Binder substitutions against a Cryobacterium phosphohydrolase

Target, a phosphohydrolase from Cryobacterium: MNTLSLTHFSQRGQRQGDDSHSSLLLADALRFARTACAGKRDEAGEAAIEHPLRVMAALAREDEKVVALLHDTCASSGPGLAGLRGFVPNRLLMAVTALGHGFEETDEISFRFLLADPIALAVKLACVGDLTDPGRLARLDPFTRRRREIAGAAAARGLGTTLDAIRTPFATP

Starting minibinder: MDDDEELDRSEEYLADFLEVLLEAAEDTGDEDSIERLETLLRELENGSGDIEDILEAAAEMYRDFMESDD

Folding the sequences together gives this model.
Amino acid sequence: MNTLSLTHFSQRGQRQGDDSHSSLLLADALRFARTACAGKRDEAGEAAIEHPLRVMAALAREDEKVVALLHDTCASSGPGLAGLRGFVPNRLLMAVTALGHGFEETDEISFRFLLADPIALAVKLACVGDLTDPGRLARLDPFTRRRREIAGAAAARGLGTTLDAIRTPFATP
Amino acid sequence: MDDDEELDRSEEYLADFLEVLLEAAEDTGDEDSIERLETLLRELENGSGDIEDILEAAAEMYRDFMESDD
Repeated sequence: MNTLSLTHFSQRGQRQGDDSHSSLLLADALRFARTACAGKRDEAGEAAIEHPLRVMAALAREDEKVVALLHDTCASSGPGLAGLRGFVPNRLLMAVTALGHGFEETDEISFRFLLADPIALAVKLACVGDLTDPGRLARLDPFTRRRREIAGAAAARGLGTTLDAIRTPFATP
Repeated sequence: MDDDEELDRSEEYLADFLEVLLEAAEDTGDEDSIERLETLLRELENGSGDIEDILEAAAEMYRDFMESDD
């Protein structure tokens, strides 16, 4: 009943005593995210999987990448977090849970947990940067664009930074 | 008025977070943390605890987990 496909994936290529658990976890997280996003589109009509892929690509650490792939899968109803419990290490599951209110619904409770978790914090900053990217905002209708800008500015303030700082994560010449 | 509306989304979020903390405490065998987290969850569900006190306890335990994970 809650025997999830990710658990089956983890068992298919069993390598007893393997120390490469983070590499297998990243691959399993990617498959989970693709399945969860299948057939869904965002407000700009882009495939829903593209946001978590871009957030993952913006982060350097594999634990951050895993959380980035999974952070949207716990957003709404159903088996999101339940699907992760038997598969994802508790440390990373905590980060996904800290991100669980979503971009526009982050509140004081969420900020306390985000600021305490460097993985969740890094993922949240990259998420805000992706959702408020000027090129992507330009593709949205003016009302949705304004809503995202307001939510992004509020998130940046709660995290002790600014949208400008977030939007230039690669300050290379 | 719906009684579940008084257990709003912030309380659901806090409950989810406490459950994940409890699972982490069980993995380490920290019996004091397990008992404390189970108590906090019951207080939240019953409405008998102050939500701000429960939040502060959860945040402290989360911070302690982050420091001890090294």

All structures and binding outcomes here are computed predictions, not experimental measurements.

1. Problem: Binder Arg9, on helix 1, only grazes target His101 and Glu105. How does R9H rate as a change to binding? Solution: Neutral, by prediction. His9 makes no lasting target contact, while binder Arg63 picks up target Ala116. The arginine's marginal contacts probably contribute little. The starting design remains the baseline.

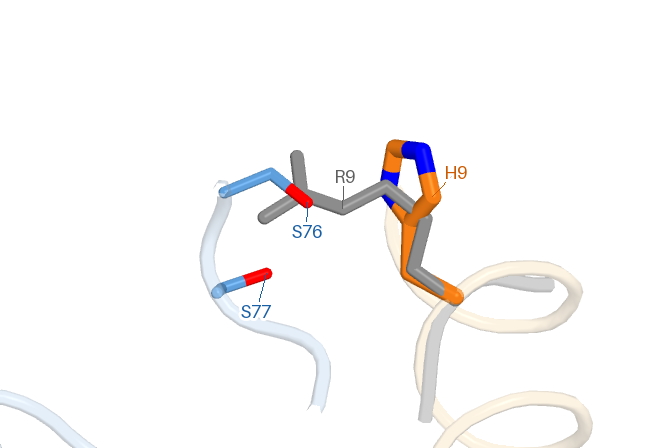
R9H near target Ser76 and Ser77, overlaid on the new pose, with the old side chain gray, the new one orange and target residues blue. In every panel, a dashed line is a polar contact in that particular model; some don't hold up in repeat predictions, and the text doesn't count them.

2. Problem: Binder Glu23, on helix 1, forms a salt bridge with target Arg85 and a backbone hydrogen bond to Asn90. Would E23Y be a gain or a loss for binding? Solution: A predicted gain. Tyr23 keeps the backbone bond and lies against target Arg85 and Leu93, while binder Glu26 takes over the salt bridge. The ring probably helps by covering nonpolar surface. E23Y joins the baseline.

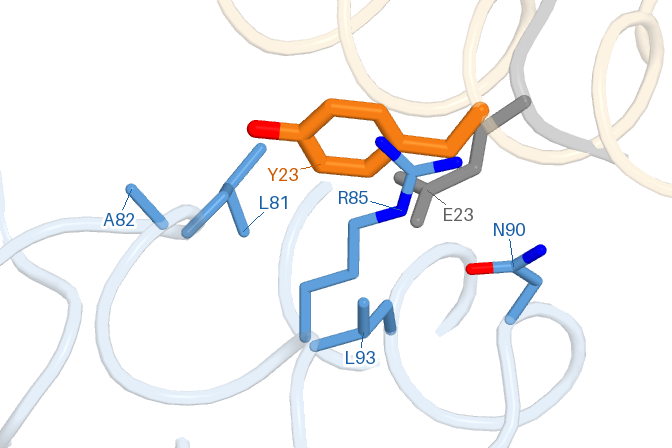
E23Y with target Arg85, Asn90 and Leu93.

3. Problem: Binder Glu11, on helix 1, has no persistent target contact. Weaker or stronger: the binder with E11K? Solution: Neither, as modelled. Lys11 also stays clear of the target, which likely explains why reversing the charge matters so little. The baseline keeps Glu11.

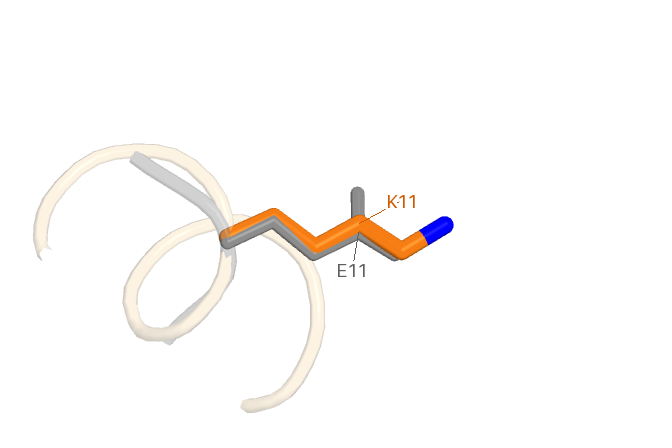
E11K in overlay, with no target residue close enough to draw.

4. Problem: On binder helix 3, Glu56 forms a salt bridge with target Arg112, and Ala59 touches target Phe113. Is binding preserved in the E56M+A59E variant? Solution: Yes, predicted binding is essentially preserved. Met56 makes no stable contact, but Glu59 meets both target residues and pairs with Arg112. Relocating the salt bridge may offset its loss. Neither substitution is kept.

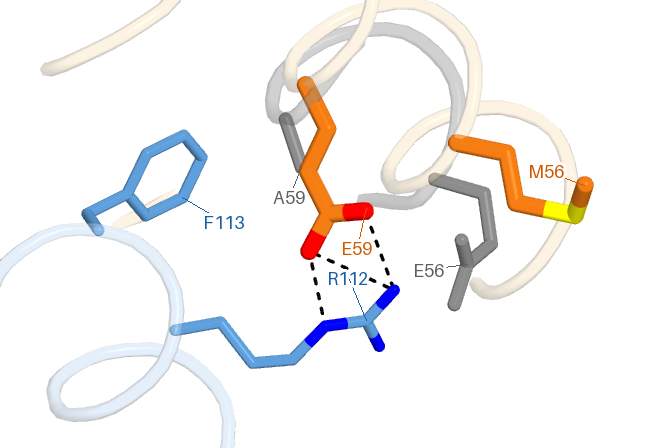
E56M+A59E with target Arg112 and Phe113.

5. Problem: Binder Val20, on helix 1, rests against target Leu93, Met94 and Thr97. Is the V20A variant a stronger or weaker binder than the baseline? Solution: Neither, it is computed to be about on par. Ala20 reaches only Thr97, suggesting that valine's extra nonpolar bulk is not essential here. The baseline is unchanged.

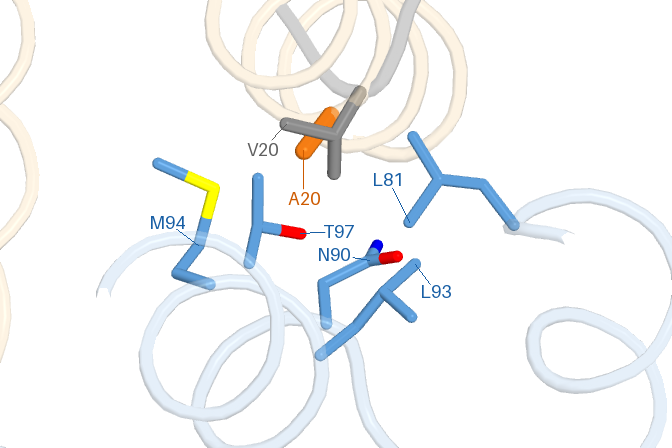
V20A with target Leu93, Met94 and Thr97.

6. Problem: Binder Ser10, on helix 1, brushes target Asp107. Could S10E boost affinity? Solution: No, binding is expected to stay level. Glu10 reaches target Ile109 but brings its negative charge close to Asp107, so packing and repulsion may cancel. Ser10 stays.

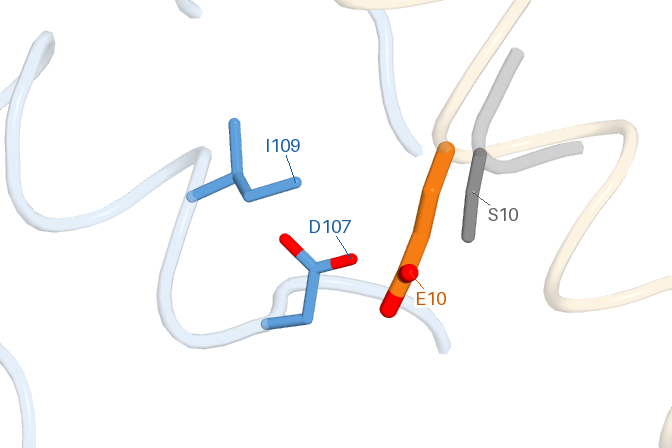
S10E with target Asp107 and Ile109.

7. Problem: On binder helix 1, Glu12 has no regular target partner, while Tyr23 contacts target Arg85, Leu93 and Asn90. How does E12P+Y23E rate as a change to binding? Solution: Very harmful, by prediction. Pro12 stays off the target, and binder Glu23 and Glu19 form salt bridges with Arg85. However, the ring's Leu93 contact and the bond to Asn90 disappear, and binder Tyr13 loses target Ala98 and Ile109. Proline lacks the backbone NH that a helix needs and may distort this one, compounding the reversal of trial 2, though its own share is untested. Both substitutions are dropped.

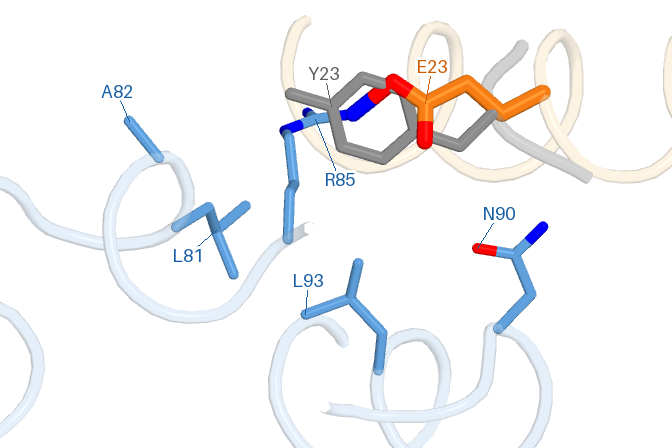
Y23E with target Arg85, Asn90 and Leu93.

8. Problem: Binder Arg9, on helix 1, skims target His101, and binder Ala59, on helix 3, touches target Phe113. Would R9K+A59Y be a gain or a loss for binding? Solution: A modelled gain. Lys9 forms a salt bridge with target Glu105 and a backbone hydrogen bond to His101, while Tyr59 spans target Arg112 and Phe113. The charge pair, the broader packing or both could be responsible. Both substitutions enter the baseline.

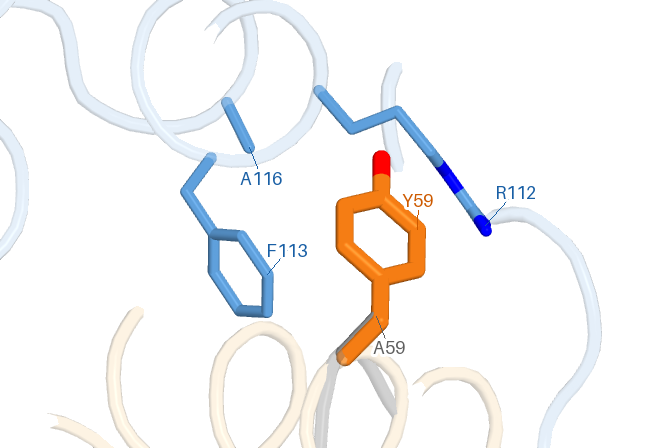
A59Y in overlay, with target Arg112, Phe113 and Ala116.

9. Problem: Binder Val20 sits against the target helix bearing Leu93, Met94 and Thr97. Weaker or stronger: the binder with V20T? Solution: Stronger, as predicted. Thr20 keeps those contacts and adds a hydrogen bond to Thr97. Binder Phe17 and Leu21 also settle against Met94, although binder Glu26 loses its salt bridge. Threonine resembles valine in shape, and shrinking to alanine changes little, so the hydroxyl is the likely advantage. V20T is carried forward.

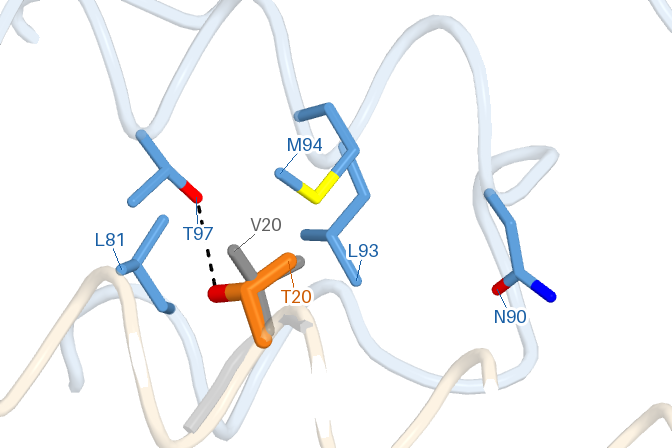
V20T with target Leu93, Met94 and Thr97.

10. Problem: On binder helix 3, Glu56 pairs with target Arg112. Binder Tyr62 nestles among target Met94, Phe113, Ala116 and Asp117, hydrogen bonding to Asp117 and the Phe113 backbone. Is binding preserved in the E56I+Y62R variant? Solution: No, predicted binding is greatly reduced. Ile56 gives up the salt bridge. Arg62 forms one with Asp117 and bonds to the Ala116 backbone but leaves Met94, while binder Tyr13 loses target Ala98 and Ile109. The new charge pair apparently cannot repay these losses, though neither substitution can be blamed alone. The baseline stands.

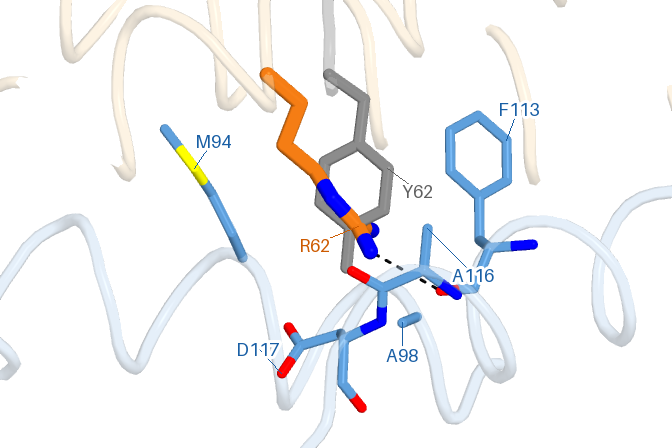
Y62R with target Met94, Phe113, Ala116 and Asp117.

11. Problem: Binder Tyr62 combines ring packing with hydrogen bonds to target Phe113 and Asp117. Is the Y62W variant a stronger or weaker binder than the baseline? Solution: Weaker, as computed. Trp62 touches target Met94, Ala116 and Asp117 but loses the hydrogen bonds and the Phe113 contact. Binder Phe17 also parts from Met94. This site seems to favor tyrosine's particular size and hydroxyl over aromatic bulk alone. Tyr62 stays.

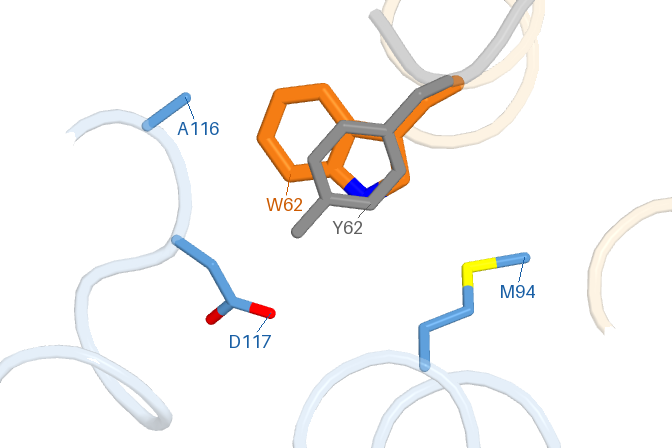
Y62W in overlay, with target Met94, Ala116 and Asp117.

12. Problem: Binder Ala24, on helix 1, touches target Asn90, and binder Phe65, on helix 3, covers target Asn90, Arg91 and Met94. Could A24F+F65E boost affinity? Solution: No, it is expected to reduce binding. Phe24 reaches Asn90 and Met94, Glu65 retains only Met94, and binder Phe17, Thr20 and Leu21 all lose that methionine, although binder Met66 gains it. Crowding from the new ring, a charge beside nonpolar surface or both may be at fault. Neither substitution is kept.

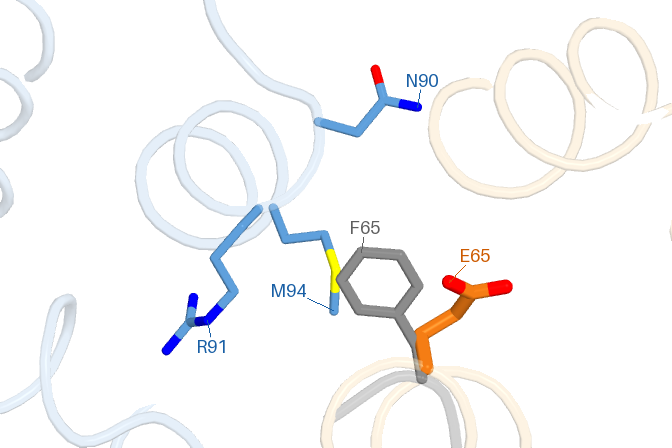
F65E with target Asn90, Arg91 and Met94.

13. Problem: Binder Asp27, on helix 1, hydrogen bonds to target Asn90. How does D27S rate as a change to binding? Solution: Neutral, as modelled. Ser27 hardly reaches Asn90, while binder Glu12 picks up target His101. The lost bond may be worth little because water can replace it. The baseline keeps Asp27.

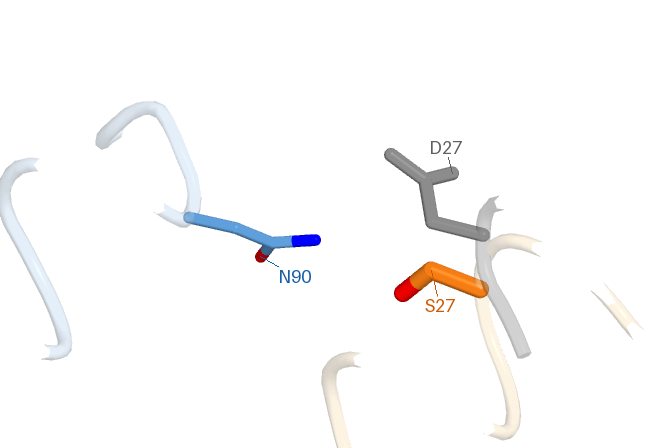
D27S with target Asn90.

14. Problem: Binder Tyr59, on helix 3, lies across target Arg112 and Phe113. Would Y59V be a gain or a loss for binding? Solution: A predicted loss. Val59 touches only Phe113, and new Arg112 contacts from binder Glu52 and Leu55 do not appear to compensate. The ring's reach probably matters, which suggests that it contributes in trial 8 too. Tyr59 stays.

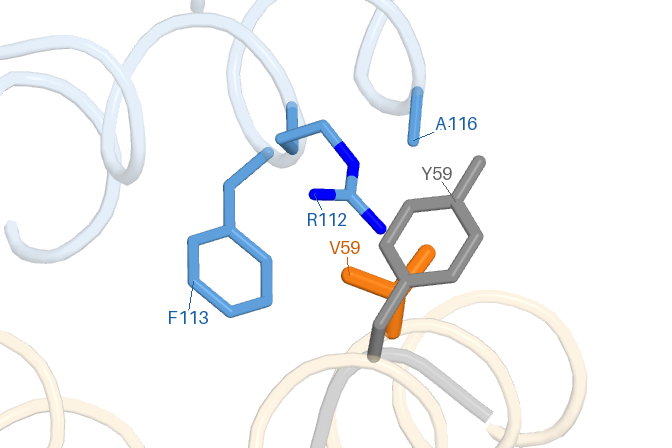
Y59V with target Arg112, Phe113 and Ala116.

15. Problem: Binder Met66, on helix 3, leans on target Arg91 and Asp117. Weaker or stronger: the binder with M66L? Solution: Stronger, by prediction. Leu66 keeps both partners and adds target Ala116, while binder Ala58 meets target Phe113. The branched, less flexible leucine may fit this surface more snugly. M66L joins the baseline.

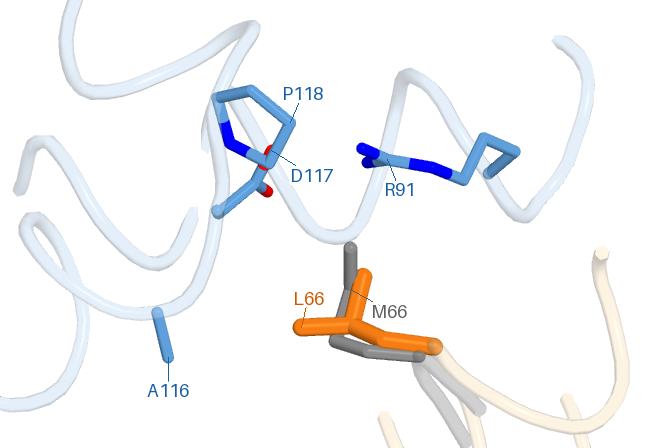
M66L with target Arg91, Ala116, Asp117 and Pro118.

16. Problem: Binder Ala24, on helix 1, abuts target Asn90. Is binding preserved in the A24V variant? Solution: Yes, modelled binding is essentially preserved. Val24 adds target Met94, but binder Phe17 loses that residue, and binder Tyr23 and Phe65 lose their packing against Asn90. The added bulk seems merely to trade contacts with its neighbors. Ala24 stays.

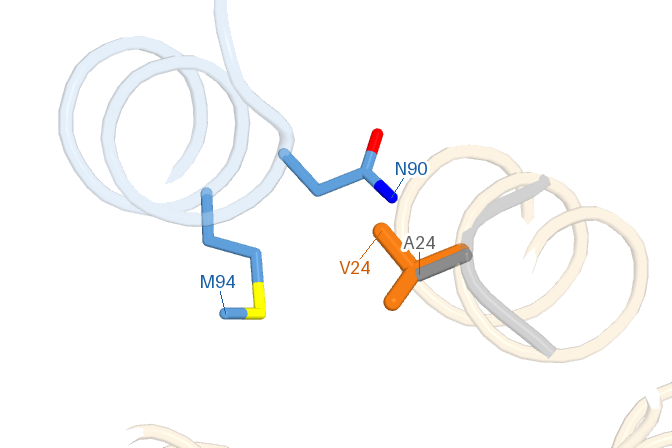
A24V with target Asn90 and Met94.

17. Problem: Binder Ser10, on helix 1, makes only glancing contact with target Asp107 and Ile109. Is the S10Q variant a stronger or weaker binder than the baseline? Solution: Neither, it is predicted to be about on par. Gln10 reaches Ile109 as glutamate does, but without the charge. Since both leave the outcome level, that contact probably offers little even without repulsion. The baseline is unchanged.

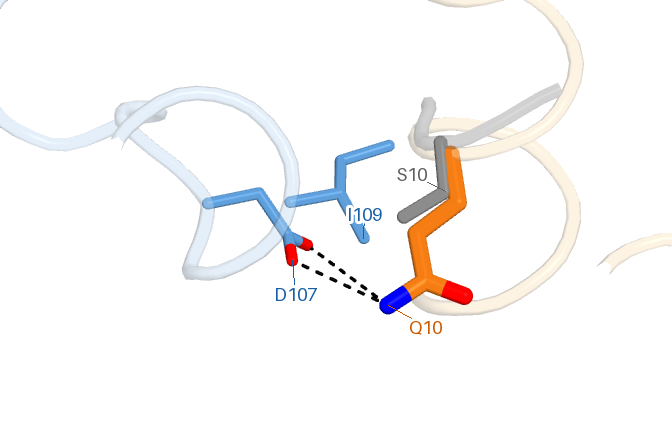
S10Q with target Asp107 and Ile109.

18. Problem: Binder Ala24 sits against Asn90 in a target helix. Could A24S boost affinity? Solution: No, computed binding stays level. Ser24 keeps the contact without adding a hydrogen bond, so it likely serves as just another small residue. The substitution is not kept.

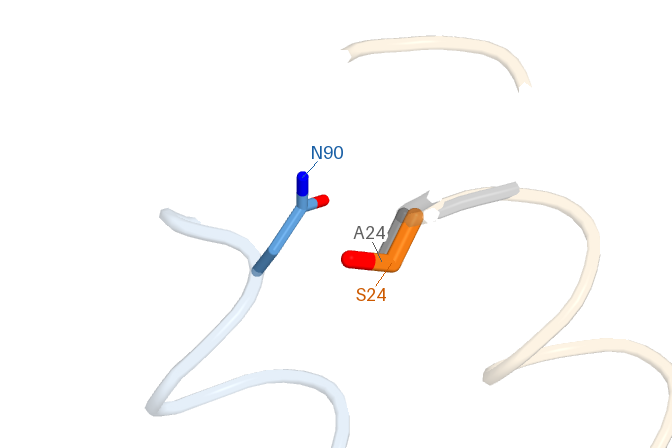
A24S with target Asn90.

The best design overall is the baseline from trial 15, carrying R9K+V20T+E23Y+A59Y+M66L. It is predicted to bind far better than the starting design.

Final sequence: MDDDEELDKSEEYLADFLETLLYAAEDTGDEDSIERLETLLRELENGSGDIEDILEAAYEMYRDFLESDD

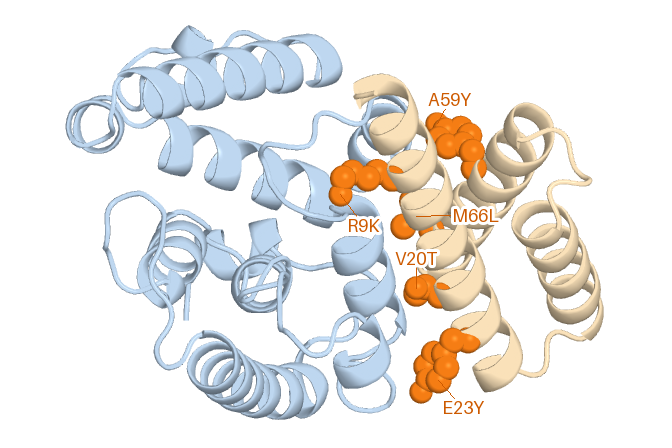
The final complex, with the target pale blue, the binder pale orange and the side chains of R9K+V20T+E23Y+A59Y+M66L as orange spheres.

The predictions favor a binder whose helices 1 and 3 cover the target's helical surface around Met94 and Phe113. Binder Tyr13, Phe17, Leu21, Leu55, Ala58 and Phe65 supply aromatic and aliphatic packing there, though none is varied alone. Binder Tyr13 also hydrogen bonds to the backbone of target Ala98, a link missing in both of the largest predicted losses. Binder Glu56 and Asp69 pair with target Arg112 and Arg91, respectively.

Single substitutions give the clearest preferences. They favor threonine at binder position 20 to bond with target Thr97, tyrosine at 23 against target Arg85 and Leu93, tyrosine at 59 across target Arg112 and Phe113, tyrosine at 62 to pack while bonding to target Asp117, and leucine at 66 beside target Ala116. Binder Lys9 may help through target Glu105, but its effect is not isolated. Binder positions 10, 11 and 27 tolerate the substitutions tried, and 24 accepts alanine, serine or valine.

The predictions argue against tryptophan at binder position 62 and valine at 59. Less certainly, because the evidence comes from paired substitutions, they also discourage proline within helix 1, isoleucine at 56 with arginine at 62, and a bulky ring at 24 with an acidic residue at 65.